Design review of a nanobody against a Burkholderiales RND transporter

The binder covered a patch of strands and loops on an RND transporter from Burkholderiales, a surface that mixed methionines and other nonpolar residues with lysines and an arginine. The target sequence may represent a single domain of the protein.

Target sequence: MGNMESGEMGKMDHGAMGQQSSSMIPGEVKKIQKDTGKITLKHGPMKDLNMPAMTMVFRVKDPAMLSNIKVGDQVNFMAEKANGALVVTAIEVAK

Starting nanobody (VHH): QVQLQESGGGLVQPGGSLRLSCAASGTDIEDDFMGWYRQAPGKERELVASIDNDGDTSYAESVEGRFTISRDNVKNTLYLQMNSLKPEDTAMYYCRDMITDSWGQGTQVTVSS

This is the structural model for those sequences.
């Protein structure tokens, strides 16, 4: 599976959360709710939101993102603010 | 224009309780991702509790089990119930609409014996 090695960090769109930092956030999967498209992550600090390391409920942009992830996995993810919540836009199991 | 006004801060003894309120106008807070932040002297402003539009709540580890975020959609008001307060909870507390990046003016909570 490909990481965020793509040119999306280039000239495309400046507005995406984490685009300026070019970093994914580390996290541990604590709960998965496939029926509602939610994932609970114990995540590292998210400085763009003044958020310390904490455990938080996220929505996923595409339910298919949850297919190969299970509770206890160490992941790297990106998220944005949308639709009244935090939404995971990219997630992958850490290698 | 989103406007947020906090109230309910004050001086309280360790082990005590306070309830903070954040009256909102210019948005329906039930549709937004809302949070309570705090800033202690010499520290960065940090999120302590949040609630999304589905009502899912999250808490910083330092306050989990002691603080409860909630909202009253009729009054368009966000709350933070703070129990078992400790001197470490002393800070200026801010309400934030995290979608619009609107902040209240803050309300001071001081926990001292």
């Amino acid at each position: 599976m490909g990481n965020m090695e793509s040119g999306e960090m280039g000239k495309m769109d400046h507005g995406a959360m984490g685009q300026q930092s070019s970093s994914m956030i580390p996290g541990e999967v604590k709960k998965i709710q496939k029926d509602t498209g939610k994932i609970t992550l114990k995540h590292g600090p998210m400085k763009d939101l003044n958020m310390p390391a904490m455990t938080m409920v996220f929505r996923v942009k595409d339910p298919a993102m949850l297919s190969n992830i299970k509770v206890g996995d160490q992941v790297n993810f990106m998220a944005e603010k949308a639709n009244g919540a935090l939404v995971v836009t990219a997630i992958e199991v850490a290698k | 224009q989103v406007q947020l006004q906090e109230s309910g801060g004050g001086l309280v003894q360790p082990g005590g309780s306070l309830r903070l309120s954040c009256a909102a106008s210019g948005t329906d807070i039930e549709d937004d991702f809302m949070g309570w932040y705090r800033q202690a002297p010499g520290k960065e402003r940090e999120l302590v509790a949040s609630i999304d539009n589905d009502g899912d709540t999250s808490y910083a580890e330092s306050v989990e089990g002691r603080f409860t975020i909630s909202r009253d959609n009729v009054k368009n008001t966000l709350y933070l119930q703070m129990n078992s307060l400790k001197p470490e909870d002393t800070a200026m507390y801010y309400c934030r609409d995290m979608i619009t990046d609107s902040w209240g003016q803050g309300t001071q909570v001081t926990v001292s014996s």

All structures and outcomes here were computed, and none was measured. Numbering runs sequentially along each chain rather than following an antibody scheme. Each candidate was built on the running best, initially the starting nanobody, and compared with it.

Candidate 1. The bottom line on D56E, in CDR2, was poorer predicted binding. Like the aspartate before it, the binder's Glu56 formed a salt bridge with target Lys38 and rested against target Val57. Elsewhere, framework Glu46 lost contact with target Pro52. The longer side chain may have shifted the fit, but the contacts did not clearly explain the loss. The starting design stayed in place.

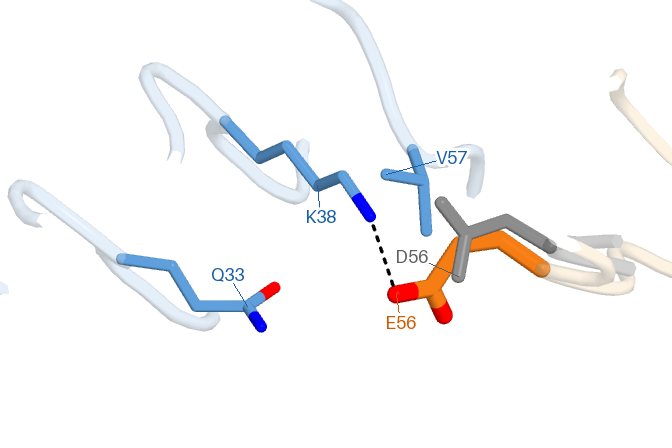
D56E with target Gln33, Lys38 and Val57; in the close-ups, the old side chain is gray, the new one orange and the target's residues blue. These views use one predicted model apiece and draw its polar contacts as dashes; the text counts only contacts that most of the models share.

Candidate 2. S50R, in CDR2, was expected to weaken the complex greatly. The binder's Ser50 had only grazed target Met56, and the arginine variant could not be placed reliably on the target. A long, charged side chain probably had no room against this nonpolar spot. The substitution was dropped.

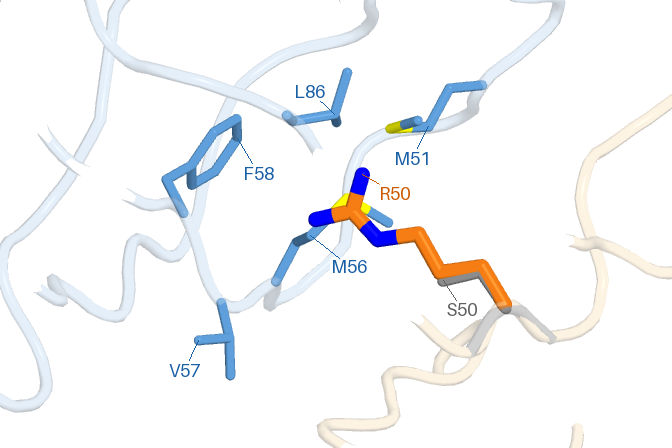
S50R laid onto the earlier design's pose, with target Met51, Met56, Val57, Phe58 and Leu86.

Candidate 3. With D54N, in CDR2, the binder's modelled hold became much looser. Its Asp54 had formed salt bridges with target Lys38 and Arg59, whereas asparagine hardly reached either. Binder Glu46 also came away from target Pro52. Because the amide is nearly the same size as the acid, the missing negative charge was the likely cause. Asp54 was retained.

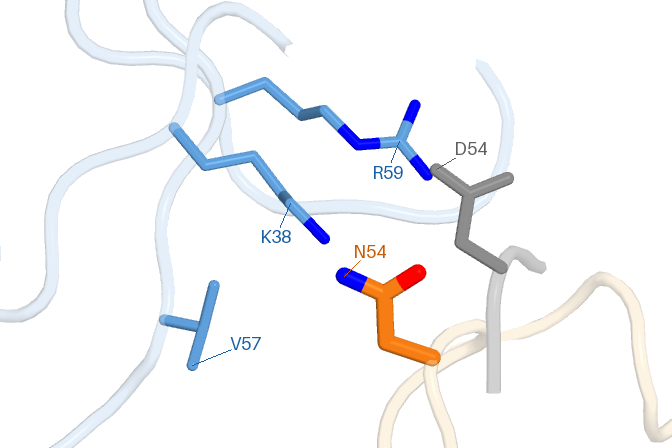
D54N with target Lys38, Val57 and Arg59.

Candidate 4. For I99M, in CDR3, the predicted outcome was a gain of affinity. The binder's Ile99 had lain against target Gly84 alone, while methionine also reached target Lys81 and Ala82. Its longer, unbranched side chain probably followed the strand and adjoining loop more closely. This candidate became the running best.

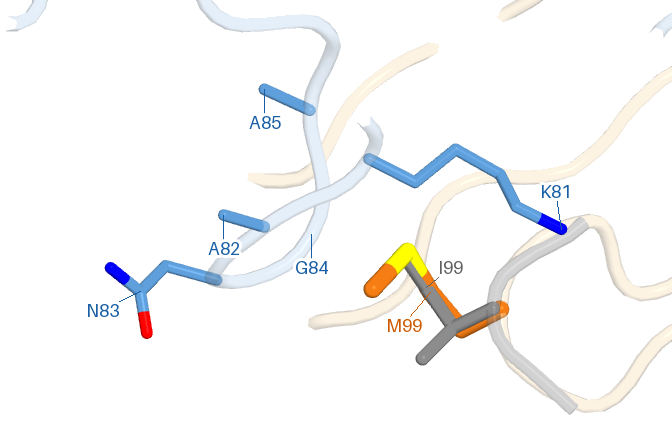
I99M with target Lys81, Ala82, Asn83, Gly84 and Ala85.

Candidate 5. Computed affinity after F33Y in CDR1 and N53Q in CDR2 stood far below that of the running best. The binder's Phe33 had packed against target Gly84, Ala85 and Leu86. Its Asn53 had hydrogen-bonded to target Arg59 and the backbone of Asn83 and Gly84. The variant had no dependable binding arrangement. Enlarging both residues may have crowded the same target loop, but neither could be blamed separately, and neither substitution was kept.

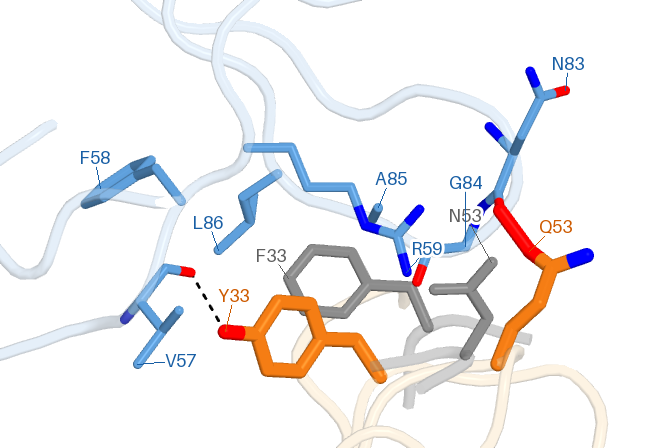
F33Y and N53Q with target Val57, Phe58, Arg59 and Asn83 through Leu86.

Candidate 6. Per the model, D52E in CDR2 sharply lowered affinity. The binder's Asp52 had paired with target Arg59 and packed against Ala85. Glutamate kept that salt bridge and added one to target Lys38, but left Ala85, while binder Ser58 lost its hydrogen bond to the backbone of target Val57. The extra length apparently cost more in fit than the new pairing returned, and the running best was unchanged.

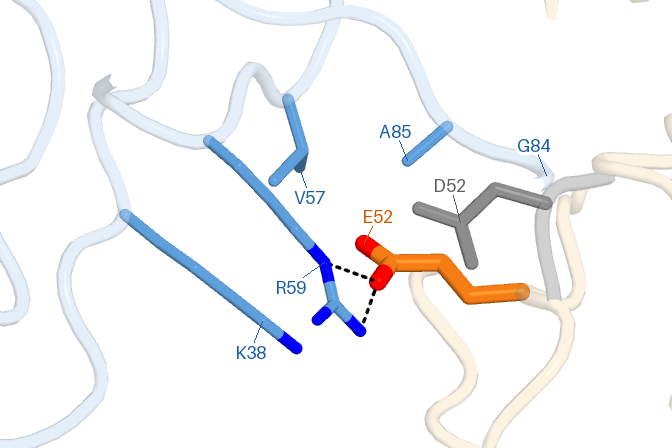
D52E with target Lys38, Val57, Arg59, Gly84 and Ala85.

Candidate 7. F33Y with S58N, in CDR1 and CDR2, came down to much poorer predicted binding. The binder's Tyr33 reached target Met56 and Val57 and hydrogen-bonded to the backbone of Val57 and Gly84. Its Asn58 lost the serine's packing on Met56 and bond to Val57. The binder shifted, gaining contacts through Asp52 and CDR3, but Leu47 left target Met51, Asp52 left Ala85, and Asn53 lost its backbone bond to Gly84. The new contacts seemingly failed to offset the displaced ones. The pair was discarded, with the separate effects unresolved.

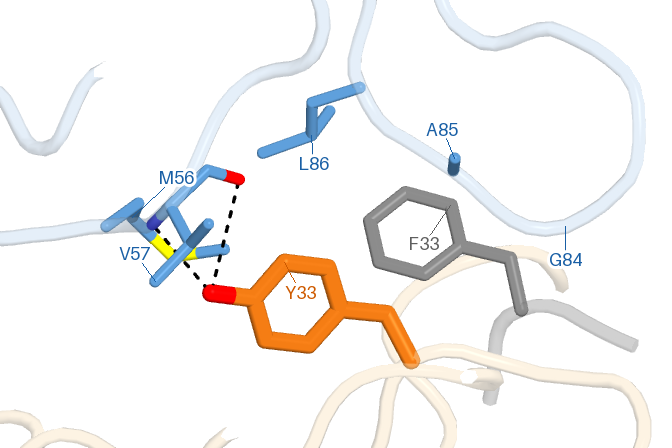
F33Y with target Met56, Val57, Gly84, Ala85 and Leu86.

Candidate 8. S58T in CDR2 with R96P in CDR3 was expected to weaken the complex severely. The binder's Ser58 had contacted target Met56 and Val57, and its Arg96 had sat near the like charge of target Lys81. No trustworthy placement emerged for the variant. Proline may have distorted the base of CDR3, or branched threonine may have crowded Met56. Neither was carried forward.

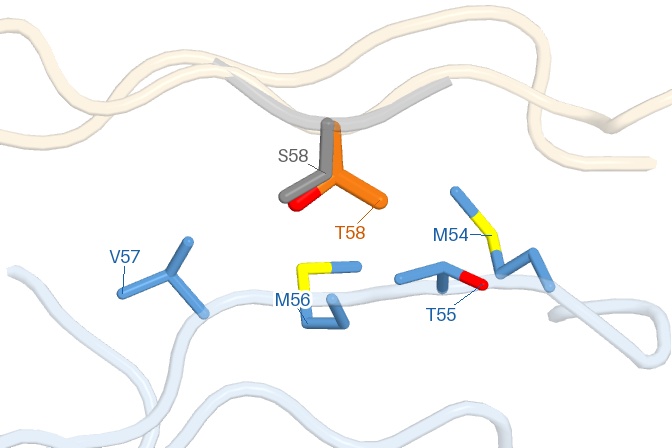
S58T laid onto the earlier design's pose, with target Met54, Thr55, Met56 and Val57.

Candidate 9. With D54E in CDR2 and D101Y in CDR3, the modelled hold on the target was looser. The binder's Glu54 preserved the salt bridges to target Lys38 and Arg59. Its Tyr101, however, made no lasting contact where aspartate had paired with target Lys81. That lost pairing was the more visible explanation, though a cost from the longer glutamate could not be excluded. Both aspartates stayed.

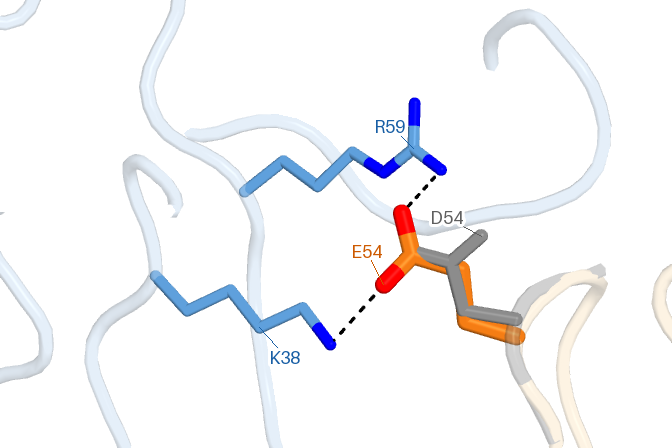
D54E with target Lys38 and Arg59.

Candidate 10. For D52N with N53S, both in CDR2, the prediction was a gain of affinity. The binder's Asn52 gave up the salt bridge to target Arg59 but stayed against Ala85. Ser53 kept the asparagine's hydrogen bonds and added another to the backbone of target Gly84. Binder Asp54 gained packing on target Lys38, while Phe33 lost it on Ala85. CDR2 may have settled more snugly, although neither substitution could be credited alone. Both entered the running best.

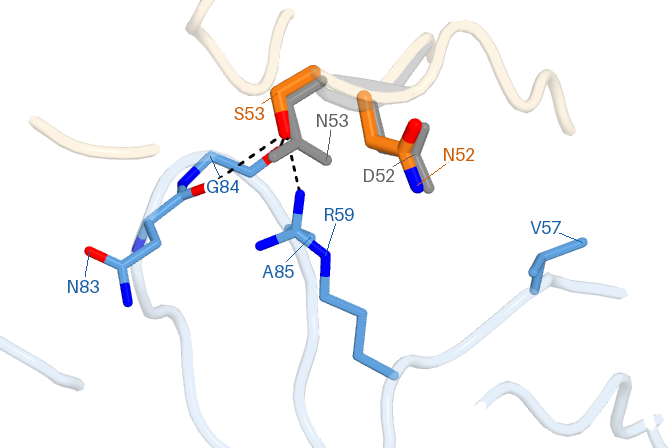
D52N and N53S, with the old binder laid onto the new pose, beside target Val57, Arg59, Asn83, Gly84 and Ala85.

Candidate 11. Computed affinity after E30K, in CDR1, stood about level with that of the running best. Neither glutamate nor lysine made a persistent contact with the target, which probably explained why reversing the charge mattered so little. The binder kept Glu30.

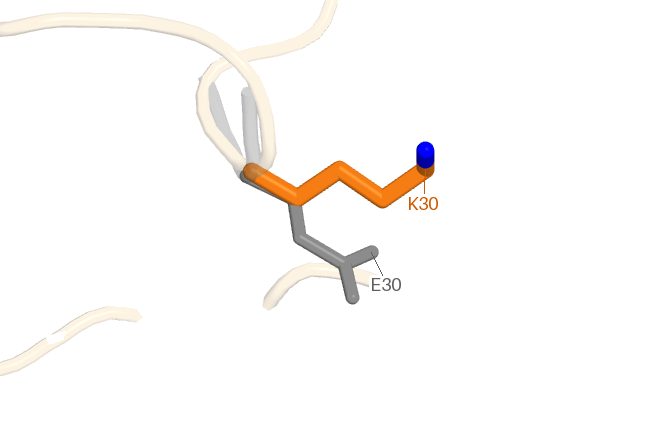
E30K, with no target residue close enough to be drawn.

Candidate 12. According to the model, S58A in CDR2 boosted affinity. In the running best, the binder's Ser58 still packed against target Met56 but no longer bonded to Val57. Alanine kept the same packing, so the contacts alone did not explain the gain. Removing a hydroxyl that lacked a target partner may have suited this nonpolar spot. This candidate became the running best.

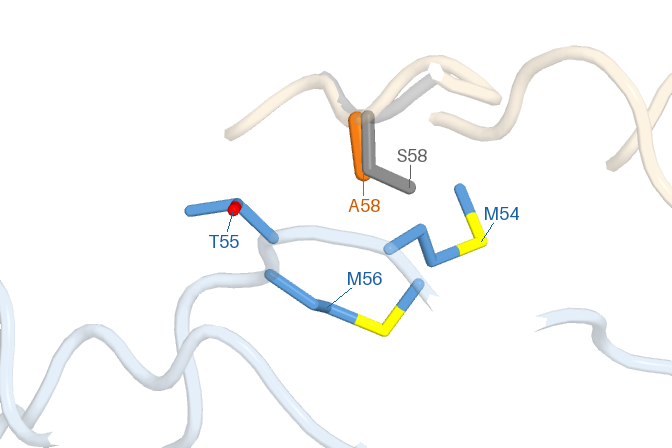
S58A with target Met54, Thr55 and Met56.

Candidate 13. The bottom line on S53T, in CDR2, was essentially unaffected predicted binding. The binder's Thr53 lost the serine's side-chain hydrogen bonds to target Arg59, Asn83 and Gly84, but kept the packing and main-chain bond with Gly84. Those surviving contacts appeared to be enough. Ser53 remained.

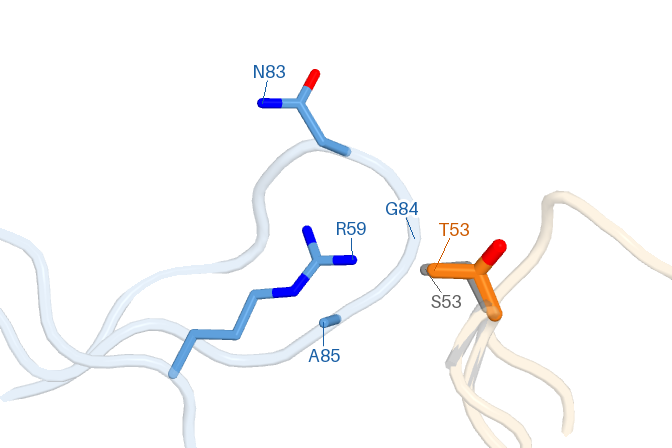
S53T with target Arg59, Asn83, Gly84 and Ala85.

Candidate 14. S53I with D54L, both in CDR2, was expected to weaken the complex substantially. The binder's Ile53 lost the serine's side-chain bonds but kept the packing and main-chain bond with target Gly84. Leu54 touched target Arg59 but lost the salt bridges to it and Lys38, and binder Arg96 came close to the like-charged target Lys81. Given the D54N result, losing the acid was the likelier cause, though isoleucine's bulk may have contributed. The pair was dropped.

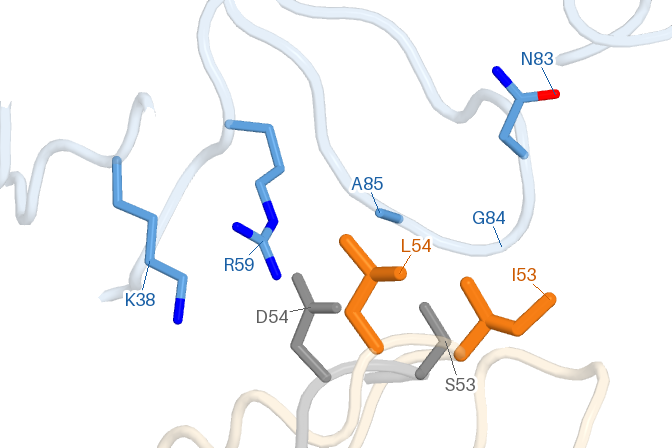
S53I and D54L with target Lys38, Arg59, Asn83, Gly84 and Ala85.

Candidate 15. With S53A, in CDR2, the modelled hold was neither appreciably tighter nor looser. The binder's Ala53 had no hydroxyl to bond with target Arg59, Asn83 or Gly84, yet it still lay against Gly84 and bonded to it through the main chain. As with threonine, this suggested that the serine's side-chain bonds were dispensable. The running best was unchanged.

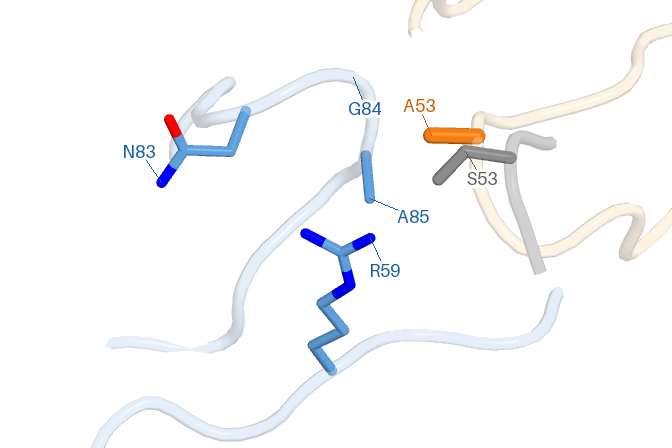
S53A with target Arg59, Asn83, Gly84 and Ala85.

Candidate 16. For Y59Q, in CDR2, the predicted outcome was little or no change in affinity. Tyrosine and glutamine each only brushed target Met54, so the aromatic ring probably contributed little to the interface. The binder kept Tyr59.

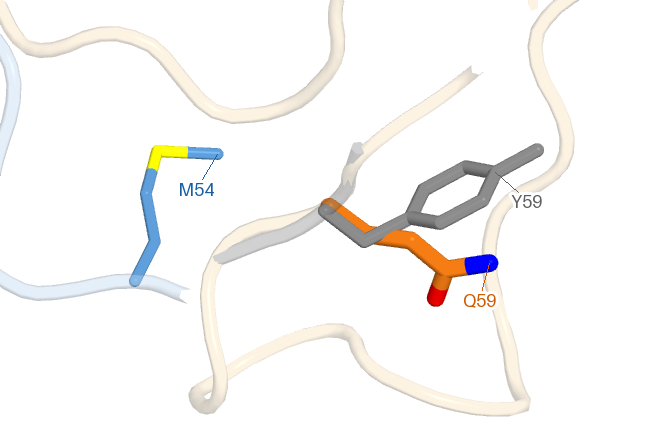
Y59Q with target Met54.

Candidate 17. Computed affinity after Y59L in CDR2 and M98P in CDR3 stood far below that of the running best. The binder's Leu59 remained peripheral, skimming target Met54 and Thr55. Pro98 lost the methionine's backbone hydrogen bond to target Lys81 and only grazed Leu49 and Met51. Binder Phe33 moved from target Gly84 toward Met51 and Met56, Asp54 lost packing on Lys38, and Arg96 lost a hydrogen bond to the backbone of Leu49. Since position 59 had tolerated glutamine, a CDR3 reshaped by proline was the likelier, though unproven, cause. Neither substitution was kept.

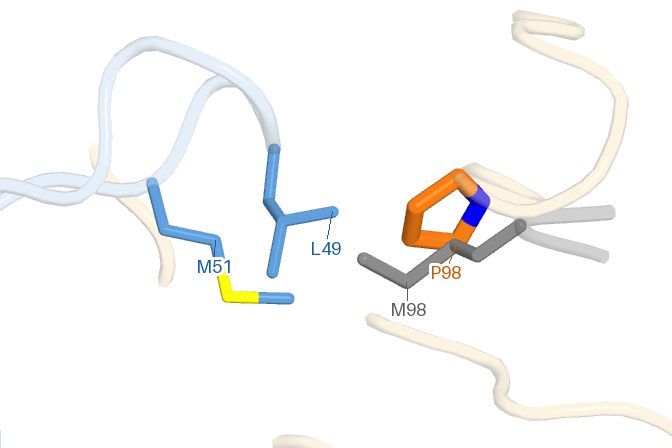
M98P with target Leu49 and Met51.

The best design overall was candidate 12, which carried D52N, N53S, S58A and I99M. Its predicted binding was far better than that of the starting nanobody, and its interface was modelled with confidence.

Final sequence: QVQLQESGGGLVQPGGSLRLSCAASGTDIEDDFMGWYRQAPGKERELVASINSDGDTAYAESVEGRFTISRDNVKNTLYLQMNSLKPEDTAMYYCRDMMTDSWGQGTQVTVSS

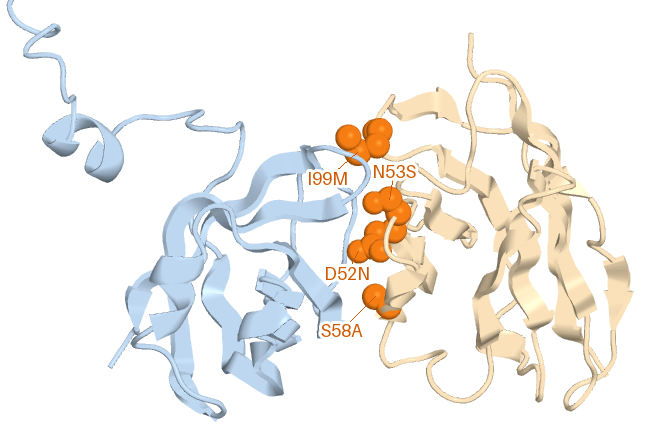
The whole final complex, with the target pale blue, the binder pale orange and the side chains that differ from the start as orange spheres.

The predictions favored a binder that met the target's basic residues with short acids. Binder Asp54, paired with target Lys38 and Arg59, had the clearest support. Asp56 was preferred to glutamate beside Lys38, and Asp101 paired with target Lys81, although its value was never isolated.

Around the target's Gly84 loop, the predictions favored close fit: methionine at binder position 99, a compact residue at 53 (serine, alanine or threonine) bonding through its main chain, and asparagine at 52, tested only alongside Ser53. Alanine suited position 58, against target Met56. The final interface also included binder Phe33 against target Gly84 and Leu86, the backbone of Met98 bonded to Lys81, and Arg96 bonded to the backbone of Leu49. Framework Tyr37 and Leu47, never varied, held the target's Leu49 to Met54 stretch. Binder positions 30 and 59 each tolerated a very different side chain.

The predictions argued against neutralizing binder Asp54, lengthening the acids at 52 or 56, and placing arginine at 50. Tyrosine at 33 and proline at 96 or 98 also warranted caution, though each appeared only in paired substitutions.